The target is a BON domain-containing protein from an Armatimonadota bacterium, possibly just one domain of it. The site is a helix and the loops around it, and the binder is an antibody Fv.

Target sequence: MKDGIIEQDLRETIALDPRGDYWNVQVQVRDGVVHISGRVPTYRKLMDLHLLAAETPGVKLVVNKAIVDGDRSHHRPVVIG

Starting Fv: VH: QVQLVQSGAEVKKPGSSVKVSCKASGGSSRILFLSWVRQAPGQGLEWMGWIIPLFGKANYAQKFQGRVIITADESSNTAYMELNSLKSEDTAVYYCAKLNFDDEDDDSDSDLFYLDIWGQGTMVTVSS VL: DIVLTQTPLSLPVSLGDQASISCRSSQSHVYSDGYSDLHWYLQKPGQSPKLLIYKITNRYSGVPDRFSGSGSGTDFTLKISRVEAEDLGVYFCSQSNIDLIETFGAGTKLELK

Predicted complex (target, then binder):
């Protein structure tokens, strides 16, 4: 599968995040290797992003260098309970 | 069901190091987050750090920063906790435990951090 | 950092009694603070801790319905409607911050009178 198709598929999937939490994430694909950089708000989002990339068809490897921003003012869950 | 099996008990002298292993077996998915917690005799639970085995990224409690090294070998589904410069106060049972996140919708951005599967524990005794 | 204060530290009971264990968090459960929901663990003698209640009120798989969790803000309670021998042990509450730094309460020992 061509890198450009993989890259576009991944970018579209990231853009569908209902909270828009991946606005400061960059992805590039070379030889089936996904390179992720930028900032995410929580470790949950960091891990979700990595798995999402790894599960994208045609991906061989994910190199994830995104960091957790630590901005807690943006993300407060509704208690479900 | 995932099971966490830890290496056996160890007796160490002050100033030495210990490396405890934690192997995941069973279940259909890899361990995404693993935490290390210790318990001194007659005492409560003390968090030491966690690792994301997929990244090799670890975070440590400030108390242990500089003395603890947590690593993972993704290919063998095994994590390790190494504690250096041992003192008698480090005598404890050391647990690895699987961190879990609730599968809620995207509106739930809480780190719903709970330890659902625990290893059997590894007793480390530090005595002169 | 979060400080979790459990009361009582020791709770003597007779079998069949109701039991109530309190956990108070030093910080409020609000968006800007990045705190997670409160969880409860039971450690029976000679065993590893086991998850009992997660997200304040949810019983983990296999946990009997005589266990219930409640609370909001900084004050949380675990109740046991009828204590059985298998319930004896030490109960820990826990909470984490946004960096997944876990804090445990000191524990409450549920023991026979």
């Amino acid at each position: 599968m061509k890198d450009g198709i993989i890259e576009q598929d991944l970018r579209e999937t990231i853009a569908l995040d209902p909270r828009g939490d991946y606005w400061n994430v960059q992805v590039q694909v070379r030889d089936g290797v996904v390179h992720i950089s930028g900032r995410v708000p929580t470790y949950r989002k960091l891990m979700d992003l990595h798995l999402l990339a790894a599960e994208t068809p045609g991906v061989k490897l994910v190199v994830n260098k995104a960091i957790v921003d630590g901005d807690r003012s943006h993300h407060r869950p509704v208690v479900i309970g | 069901q995932v099971q966490l099996v830890q290496s056996g008990a160890e007796v160490k002298k002050p100033g030495s190091s210990v490396k405890v292993s934690c192997k995941a077996s069973g279940g259909s998915s890899r361990i995404l987050f693993l935490s290390w917690v210790r318990q001194a005799p007659g005492q409560g639970l003390e968090w030491m750090g966690w690792i994301i085995p997929l990244f090799g990224k670890a975070n440590y409690a400030q108390k242990f920063q500089g003395r603890v090294i947590i690593t993972a070998d993704e290919s063998s589904n095994t994590a390790y906790m190494e504690l250096n410069s041992l003192k008698s106060e480090d005598t404890a049972v050391y647990y690895c435990a699987k961190l879990n996140f609730d599968d809620e919708d995207d509106d739930s951005d809480s780190d719903l951090f709970y330890l659902d599967i625990w290893g059997q524990g590894t007793m480390v005794t530090v005595s002169s | 950092d979060i400080v979790l204060t459990q009361t009582p530290l020791s709770l003597p009971v007779s079998l069949g009694d109701q039991a109530s264990i309190s956990c108070r968090s030093s910080q409020s459960h609000v968006y800007s603070d990045g705190y997670s929901d409160l969880h409860w663990y039971l450690q029976k003698p000679g065993q590893s801790p086991k998850l009992l209640i997660y997200k304040i009120t949810n019983r983990y798989s296999g946990v009997p319905d005589r266990f219930s969790g409640s609370g909001s803000g900084t004050d949380f309670t675990l109740k046991i409607s009828r204590v059985e021998a298998e319930d004896l042990g030490v109960y820990f509450c826990s909470q984490s911050n946004i960096d997944l730094i876990e804090t445990f309460g000191a524990g409450t020992k549920l023991e026979l009178k």

Every structure and outcome here is a model prediction rather than an experimental result. HC and LC mark the binder's heavy and light chains, and unmarked residues belong to the target. Numbering runs sequentially along each chain.

At the start, HC Leu32, HC Phe33, HC Phe55 and HC Phe101 surround Met47 on the helix, while HC Trp50, HC Lys57 and LC Leu100 rest against Tyr43. The acidic CDR-H3 loop reaches Arg19 and Arg44. Each design is built on and compared with the reference, meaning the best design so far.

HC Ile52Val with HC Phe55Trp leaves the predicted hold on the target looser. In the reference, HC Phe55 lies against Leu46, Met47, His50 and Asn64, and HC Ile52 grazes Tyr43 and Met47. Tryptophan may be too bulky or valine too short, but there is no reliable pose to check.

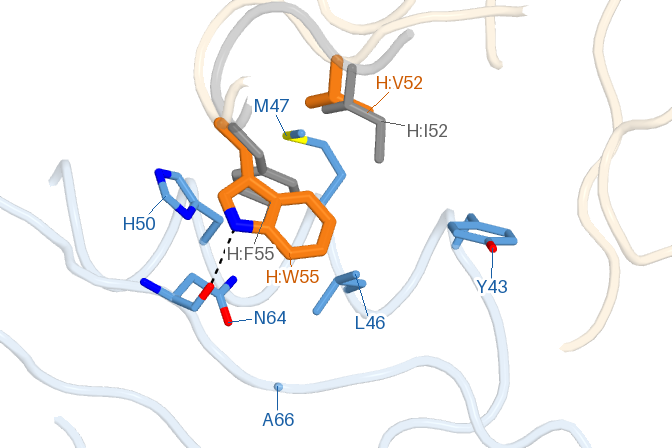
HC Phe55Trp and HC Ile52Val are shown with Tyr43, Met47 and His50, with old side chains gray, new ones orange and target residues blue. These views use one predicted model apiece and draw its polar contacts as dashes; some don't hold up in repeat predictions, and the text doesn't count them.

Combining HC Phe101Leu, HC Asp109Glu and LC His29Arg makes for an essentially unchanged binder in the model. The pose shifts, HC 101 trades its packing for a backbone hydrogen bond to Arg44, and the Arg19 salt bridge disappears. New hydrogen bonds from CDR-L1 to the backbone of Arg76 and Val78 may compensate.

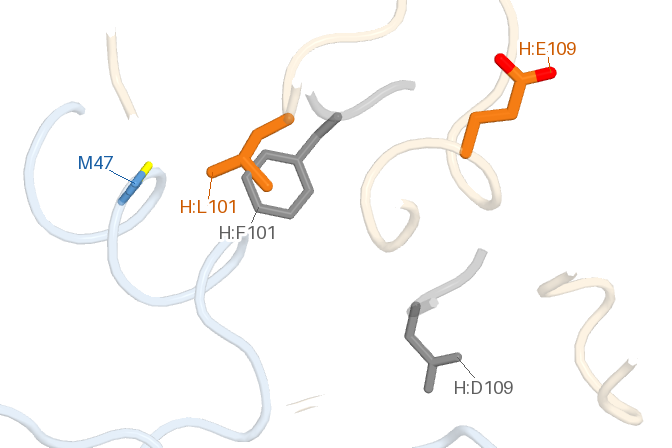
HC Asp109Glu and HC Phe101Leu appear with Met47, the old binder overlaid on the new pose.

Predicted affinity decreases after HC Phe33Ser and HC Glu104Val. The ring of HC Phe33 sits against Met47 in the reference, whereas HC Glu104 only skims Arg44. Losing hydrophobic cover on the methionine seems the likelier cause, though the variant cannot be placed with confidence.

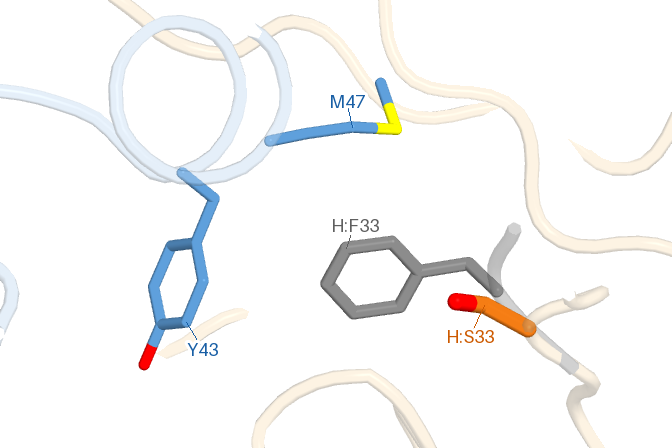
HC Phe33Ser is shown with Tyr43 and Met47.

In this model, HC Asp109Asn, LC Val30Leu and LC Tyr31His appear to leave binding no better or worse. The Arg19 salt bridge becomes a hydrogen bond, suggesting that a neutral polar partner suffices. The two light chain positions make little or no contact either way.

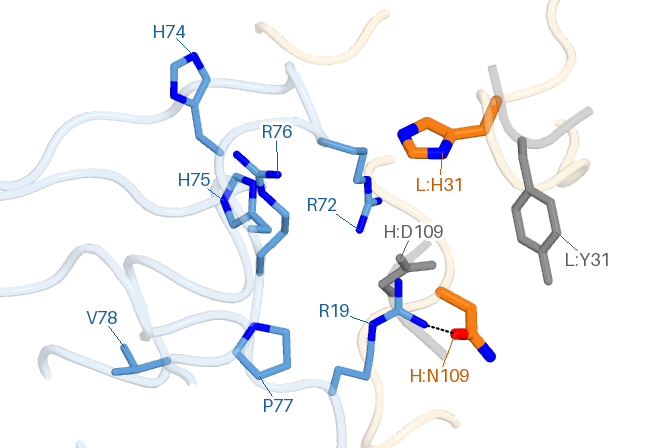
HC Asp109Asn and LC Tyr31His are drawn with Arg19, Arg72 and Val78.

With HC Leu54Val, HC Glu104Asp and LC Tyr31Phe, the computed hold stays about as it was. Despite a shifted pose, the smaller valine still meets His50. HC 104 remains at the fringe of Arg44, and LC 31 loses only a glancing contact with Val78.

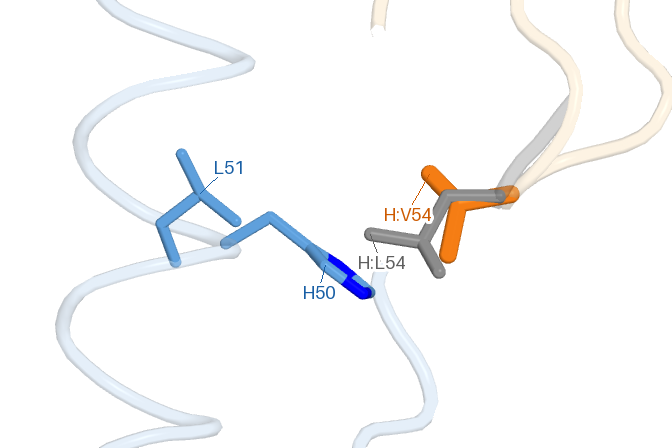
HC Leu54Val is shown with His50 and Leu51.

HC Ser108Asp plus LC Tyr35Ala gives a binder predicted to be about equal to the reference. The original residues merely brush Arg44 and Arg76, respectively, so there may be little to lose. No dependable pose emerges, leaving it unclear whether the new acid finds a partner.

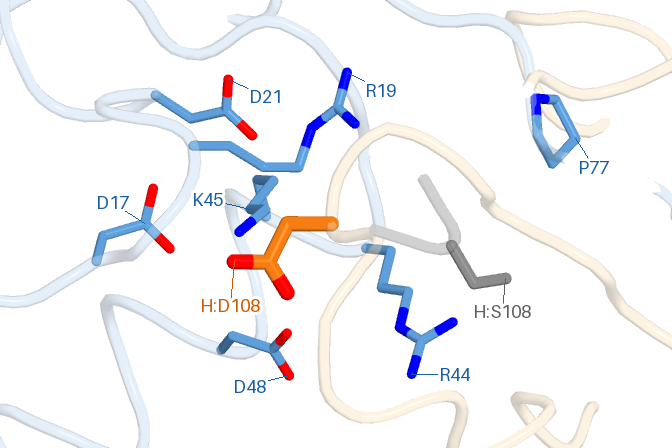
HC Ser108Asp, overlaid on the reference pose, appears with Arg19, Arg44 and Lys45.

Modelled affinity is roughly maintained after LC Tyr31Phe and LC Thr57Gly. LC 31 gives up its faint contact with Val78, and LC 57 has no lasting contact before or after. LC Ile98 picks up packing against Gly70, without evident benefit.

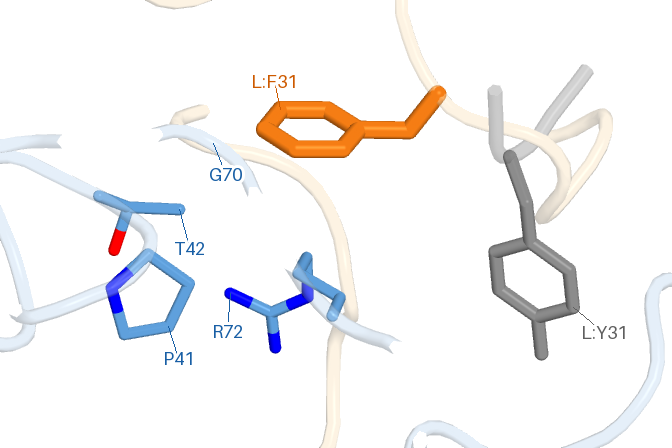
LC Tyr31Phe appears with Gly70 and Arg72, the old binder overlaid on the new pose.

HC Ser110Ala, LC Ser32Asp and LC Asp37Gly seem neither to help nor to hurt modelled binding. HC 110 swaps a marginal contact with Arg44 for one with Thr42, and LC 32 no longer grazes Arg72. The HC Asp106 backbone gains a hydrogen bond to Arg19, apparently too little to matter.

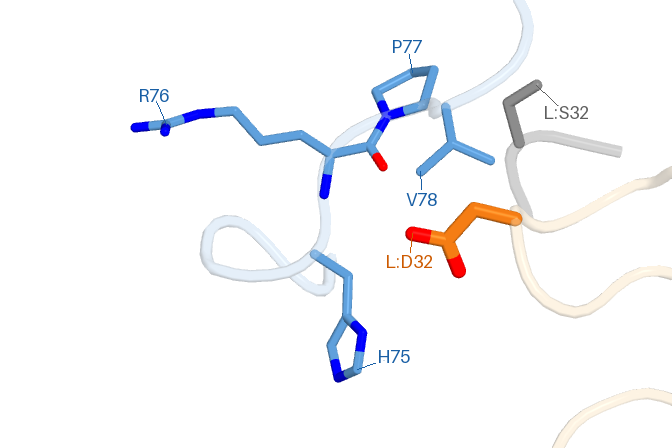
LC Ser32Asp appears with His75 through Val78, the old binder overlaid on the new pose.

HC Phe55Ile, HC Asp109Asn and HC Ser110Asp tighten the predicted hold. Isoleucine keeps all four of the phenylalanine's partners, so that patch seems not to need a ring, and in the shifted pose HC Leu54 reaches Leu51. CDR-H3 gives up its salt bridge and a hydrogen bond to Arg19, while HC Asp110 pairs with Arg72. Either the helix fit or the relocated charge could be responsible. All three substitutions enter the new reference.

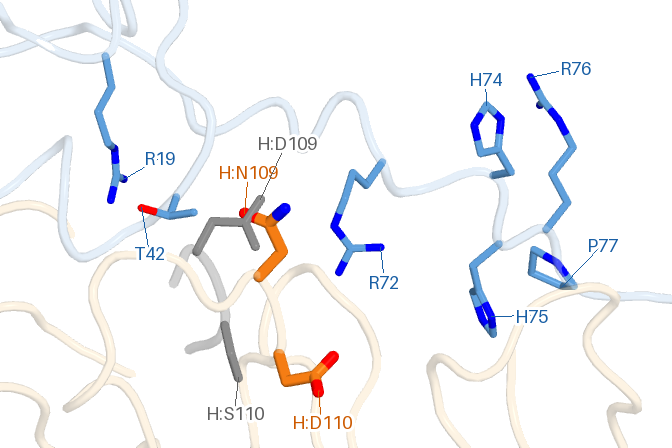
HC Asp109Asn and HC Ser110Asp are shown with Arg19, Thr42 and Arg72.

HC Ile52Leu, HC Ile55Ser and LC Gln27Tyr make for a far worse predicted binder. The two isoleucines together cover Tyr43, Leu46, Met47, His50 and Asn64 in the reference, while LC Gln27 has no stable partner. A small polar serine and a differently branched leucine plausibly spoil that packing, although the model finds no trustworthy pose.

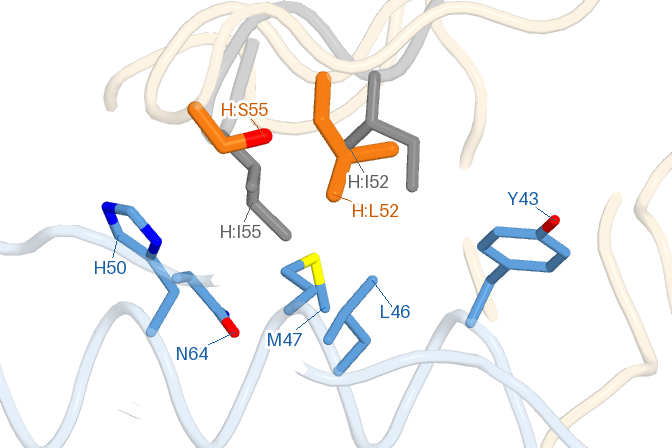
HC Ile55Ser and HC Ile52Leu are drawn with Tyr43, Leu46, Met47 and His50.

Computed affinity increases with HC Leu32Asn and HC Ser108Pro. Asparagine keeps the leucine's contact with Met47, and as the pose shifts, proline settles against His74, where serine had no regular partner. Proline may also stiffen the long CDR-H3, but the two substitutions are not tested separately. Both carry forward.

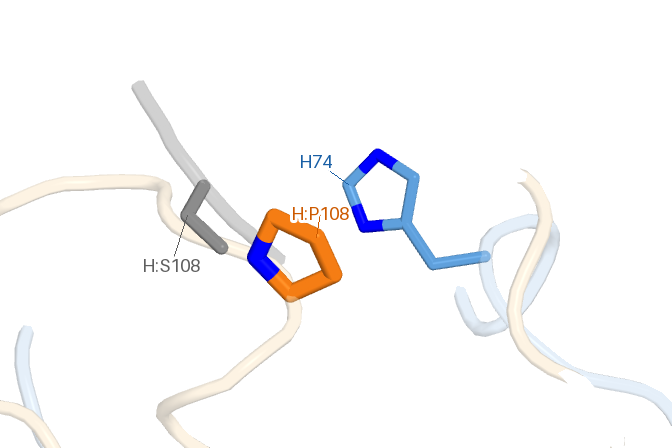
HC Ser108Pro appears with His74, the old binder overlaid on the new pose.

In this model, HC Arg30Lys, HC Ile52Phe and LC Gln27Tyr appear to leave the Fv worse at binding. HC 52 exchanges Tyr43 for Leu46, the pose moves, HC Ile55 loses Met47 and LC Tyr31 loses His75. The other two substituted positions had little contact to lose, which points to a poor fit for the ring.

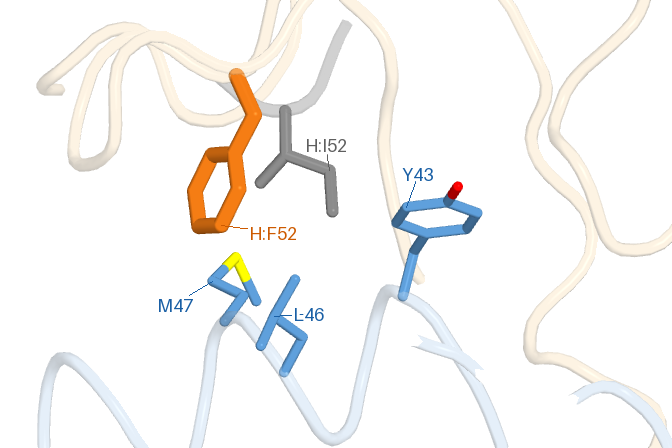
HC Ile52Phe is shown with Tyr43, Leu46 and Met47.

HC Leu54Met with LC Val30Leu leaves the expected hold much as it was. Methionine retains His50 and Leu51, adding contact with Met47 and a backbone hydrogen bond to His50, while LC 30 slips away from the edge of Arg76. Extra contacts do not always improve a prediction.

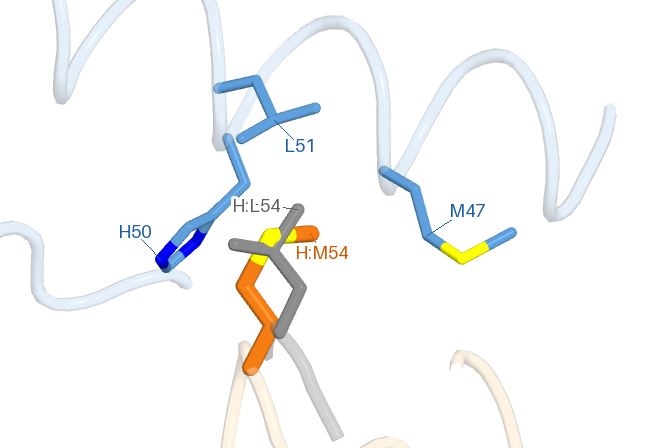
HC Leu54Met is drawn with Met47, His50 and Leu51.

HC Asn32Arg, HC Ile52Leu and LC Ser32Glu produce a much worse binder in the model. The arginine still touches Met47 but lies close to Arg44, where repulsion is likely. HC 52 loses Tyr43 and LC 32 loses His74, and the altered pose also separates HC Leu54 from His50 and HC Phe101 from Met47. Any of the three substitutions could contribute.

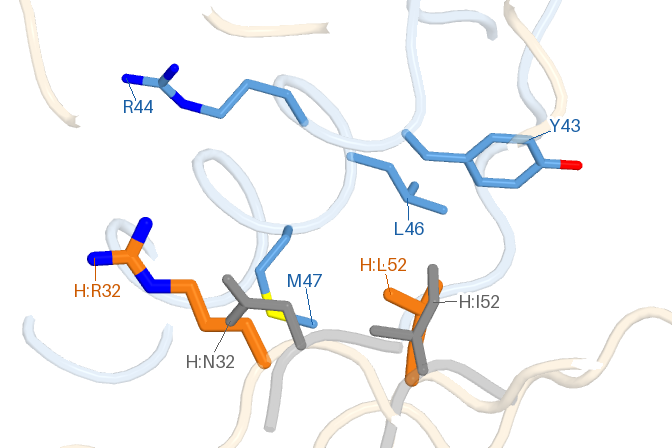
HC Ile52Leu and HC Asn32Arg are shown with Tyr43, Arg44 and Met47.

Following HC Ile31Lys, HC Glu104Asp and LC Asn97Asp, predicted affinity rises. Where isoleucine had no consistent contact, lysine lays its hydrocarbon stem along Met47 and Leu51 and forms a salt bridge with Asp48. HC Asn32 leaves Met47, but HC Lys57 regains Tyr43, and hydrogen bonds form to His50 and the Tyr43 backbone. Neither new aspartate steadily engages the target, so lysine is a plausible but unproven cause. This design becomes the reference.

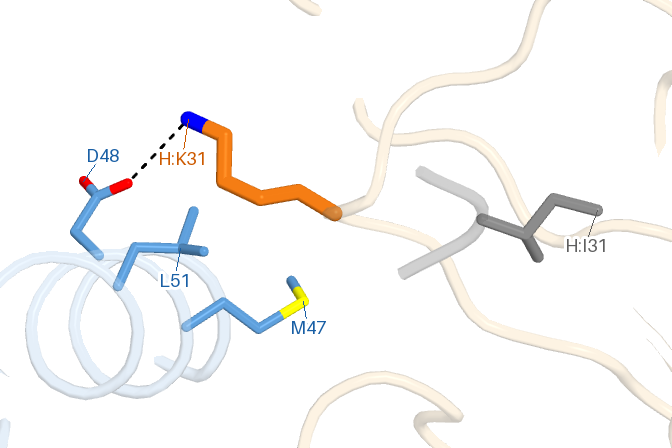
HC Ile31Lys appears with Met47, Asp48 and Leu51, the old binder overlaid on the new pose.

LC Ser28Leu and LC Tyr31Asp leave the modelled hold about the same. LC 28 keeps Ile80 but drops its backbone hydrogen bond with Val78, and LC 31 goes from lying against His75 and Arg76 to skimming Pro77. These loop contacts appear dispensable.

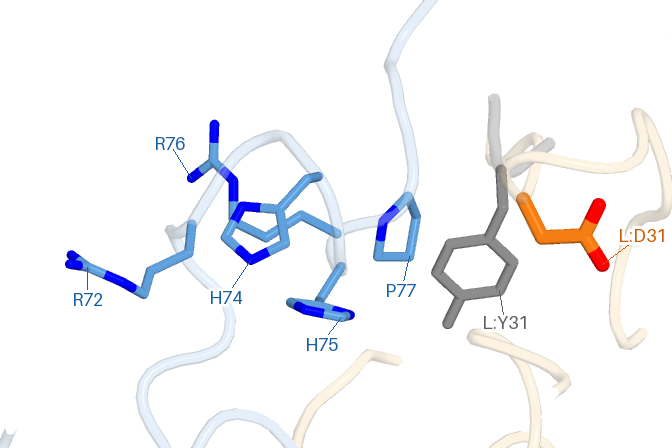
LC Tyr31Asp is shown with His75, Arg76 and Pro77.

HC Arg30Phe, LC Tyr31Ser and LC Ser32His make for a far poorer predicted binder. HC 30 loses Leu51, and the neighboring HC Lys31 loses both its packing and its Asp48 salt bridge. The light chain pair lets go of His75, Arg76 and the His74 backbone. Since LC 31 tolerates aspartate, suspicion falls more on the other two substitutions.

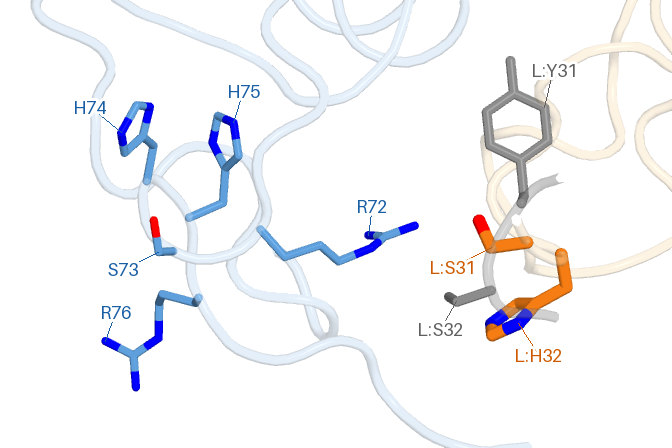
LC Tyr31Ser and LC Ser32His are drawn with Arg72 through Arg76.

Expected affinity is largely maintained with LC His29Leu and LC Tyr31His. The new histidine rests on Arg72 instead of His75 and Arg76, and LC 29 loses a slight contact with Pro77. HC Arg30 also comes off Leu51, suggesting that this contact alone is not critical.

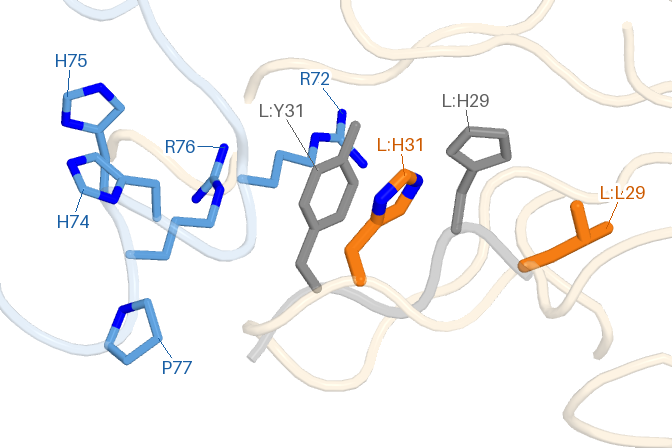
LC Tyr31His and LC His29Leu are shown with Arg72, His75, Arg76 and Pro77.

The best design overall carries HC Ile31Lys, HC Leu32Asn, HC Phe55Ile, HC Glu104Asp, HC Ser108Pro, HC Asp109Asn, HC Ser110Asp and LC Asn97Asp. It is predicted to bind far better than the starting Fv, with a confidently modelled interface.

Final Fv: VH: QVQLVQSGAEVKKPGSSVKVSCKASGGSSRKNFLSWVRQAPGQGLEWMGWIIPLIGKANYAQKFQGRVIITADESSNTAYMELNSLKSEDTAVYYCAKLNFDDDDDDPNDDLFYLDIWGQGTMVTVSS VL: DIVLTQTPLSLPVSLGDQASISCRSSQSHVYSDGYSDLHWYLQKPGQSPKLLIYKITNRYSGVPDRFSGSGSGTDFTLKISRVEAEDLGVYFCSQSDIDLIETFGAGTKLELK

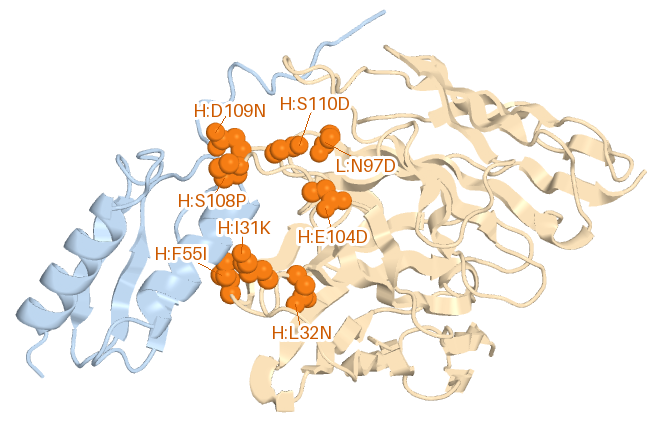
The whole final complex has the target in pale blue, the binder in pale orange and side chains that differ from the start as orange spheres.

For this target, the predictions favor closely fitted hydrophobic packing around Tyr43 and Met47. That means aromatics at HC 33 and HC 50, isoleucines at HC 52 and HC 55, and a nonpolar residue at HC 54, where leucine, valine and methionine all serve. Beside this patch, they favor lysine at HC 31, which can cross Met47 and Leu51 to reach Asp48.

In CDR-H3, the favored arrangement has proline at HC 108, which ends up against Arg19 and Lys45, and aspartates at HC 107, HC 110 and HC 111. In the final model these aspartates make hydrogen bonds involving backbone atoms around Tyr43 and Arg44, rather than salt bridges. CDR-L1 follows the target from His74 to Ile80, with LC Ser32 and LC Asp33 bonding to the His74 backbone and room for variety at LC 31.

The predictions argue against replacing HC Ile52, since every design that does so fares worse. They also disfavor serine at HC 33 or HC 55, tryptophan at HC 55, arginine at HC 32 near Arg44, phenylalanine at HC 30, and larger residues at LC 32 once it engages His74. Each of these comes bundled with other substitutions, so the individual blame remains an inference.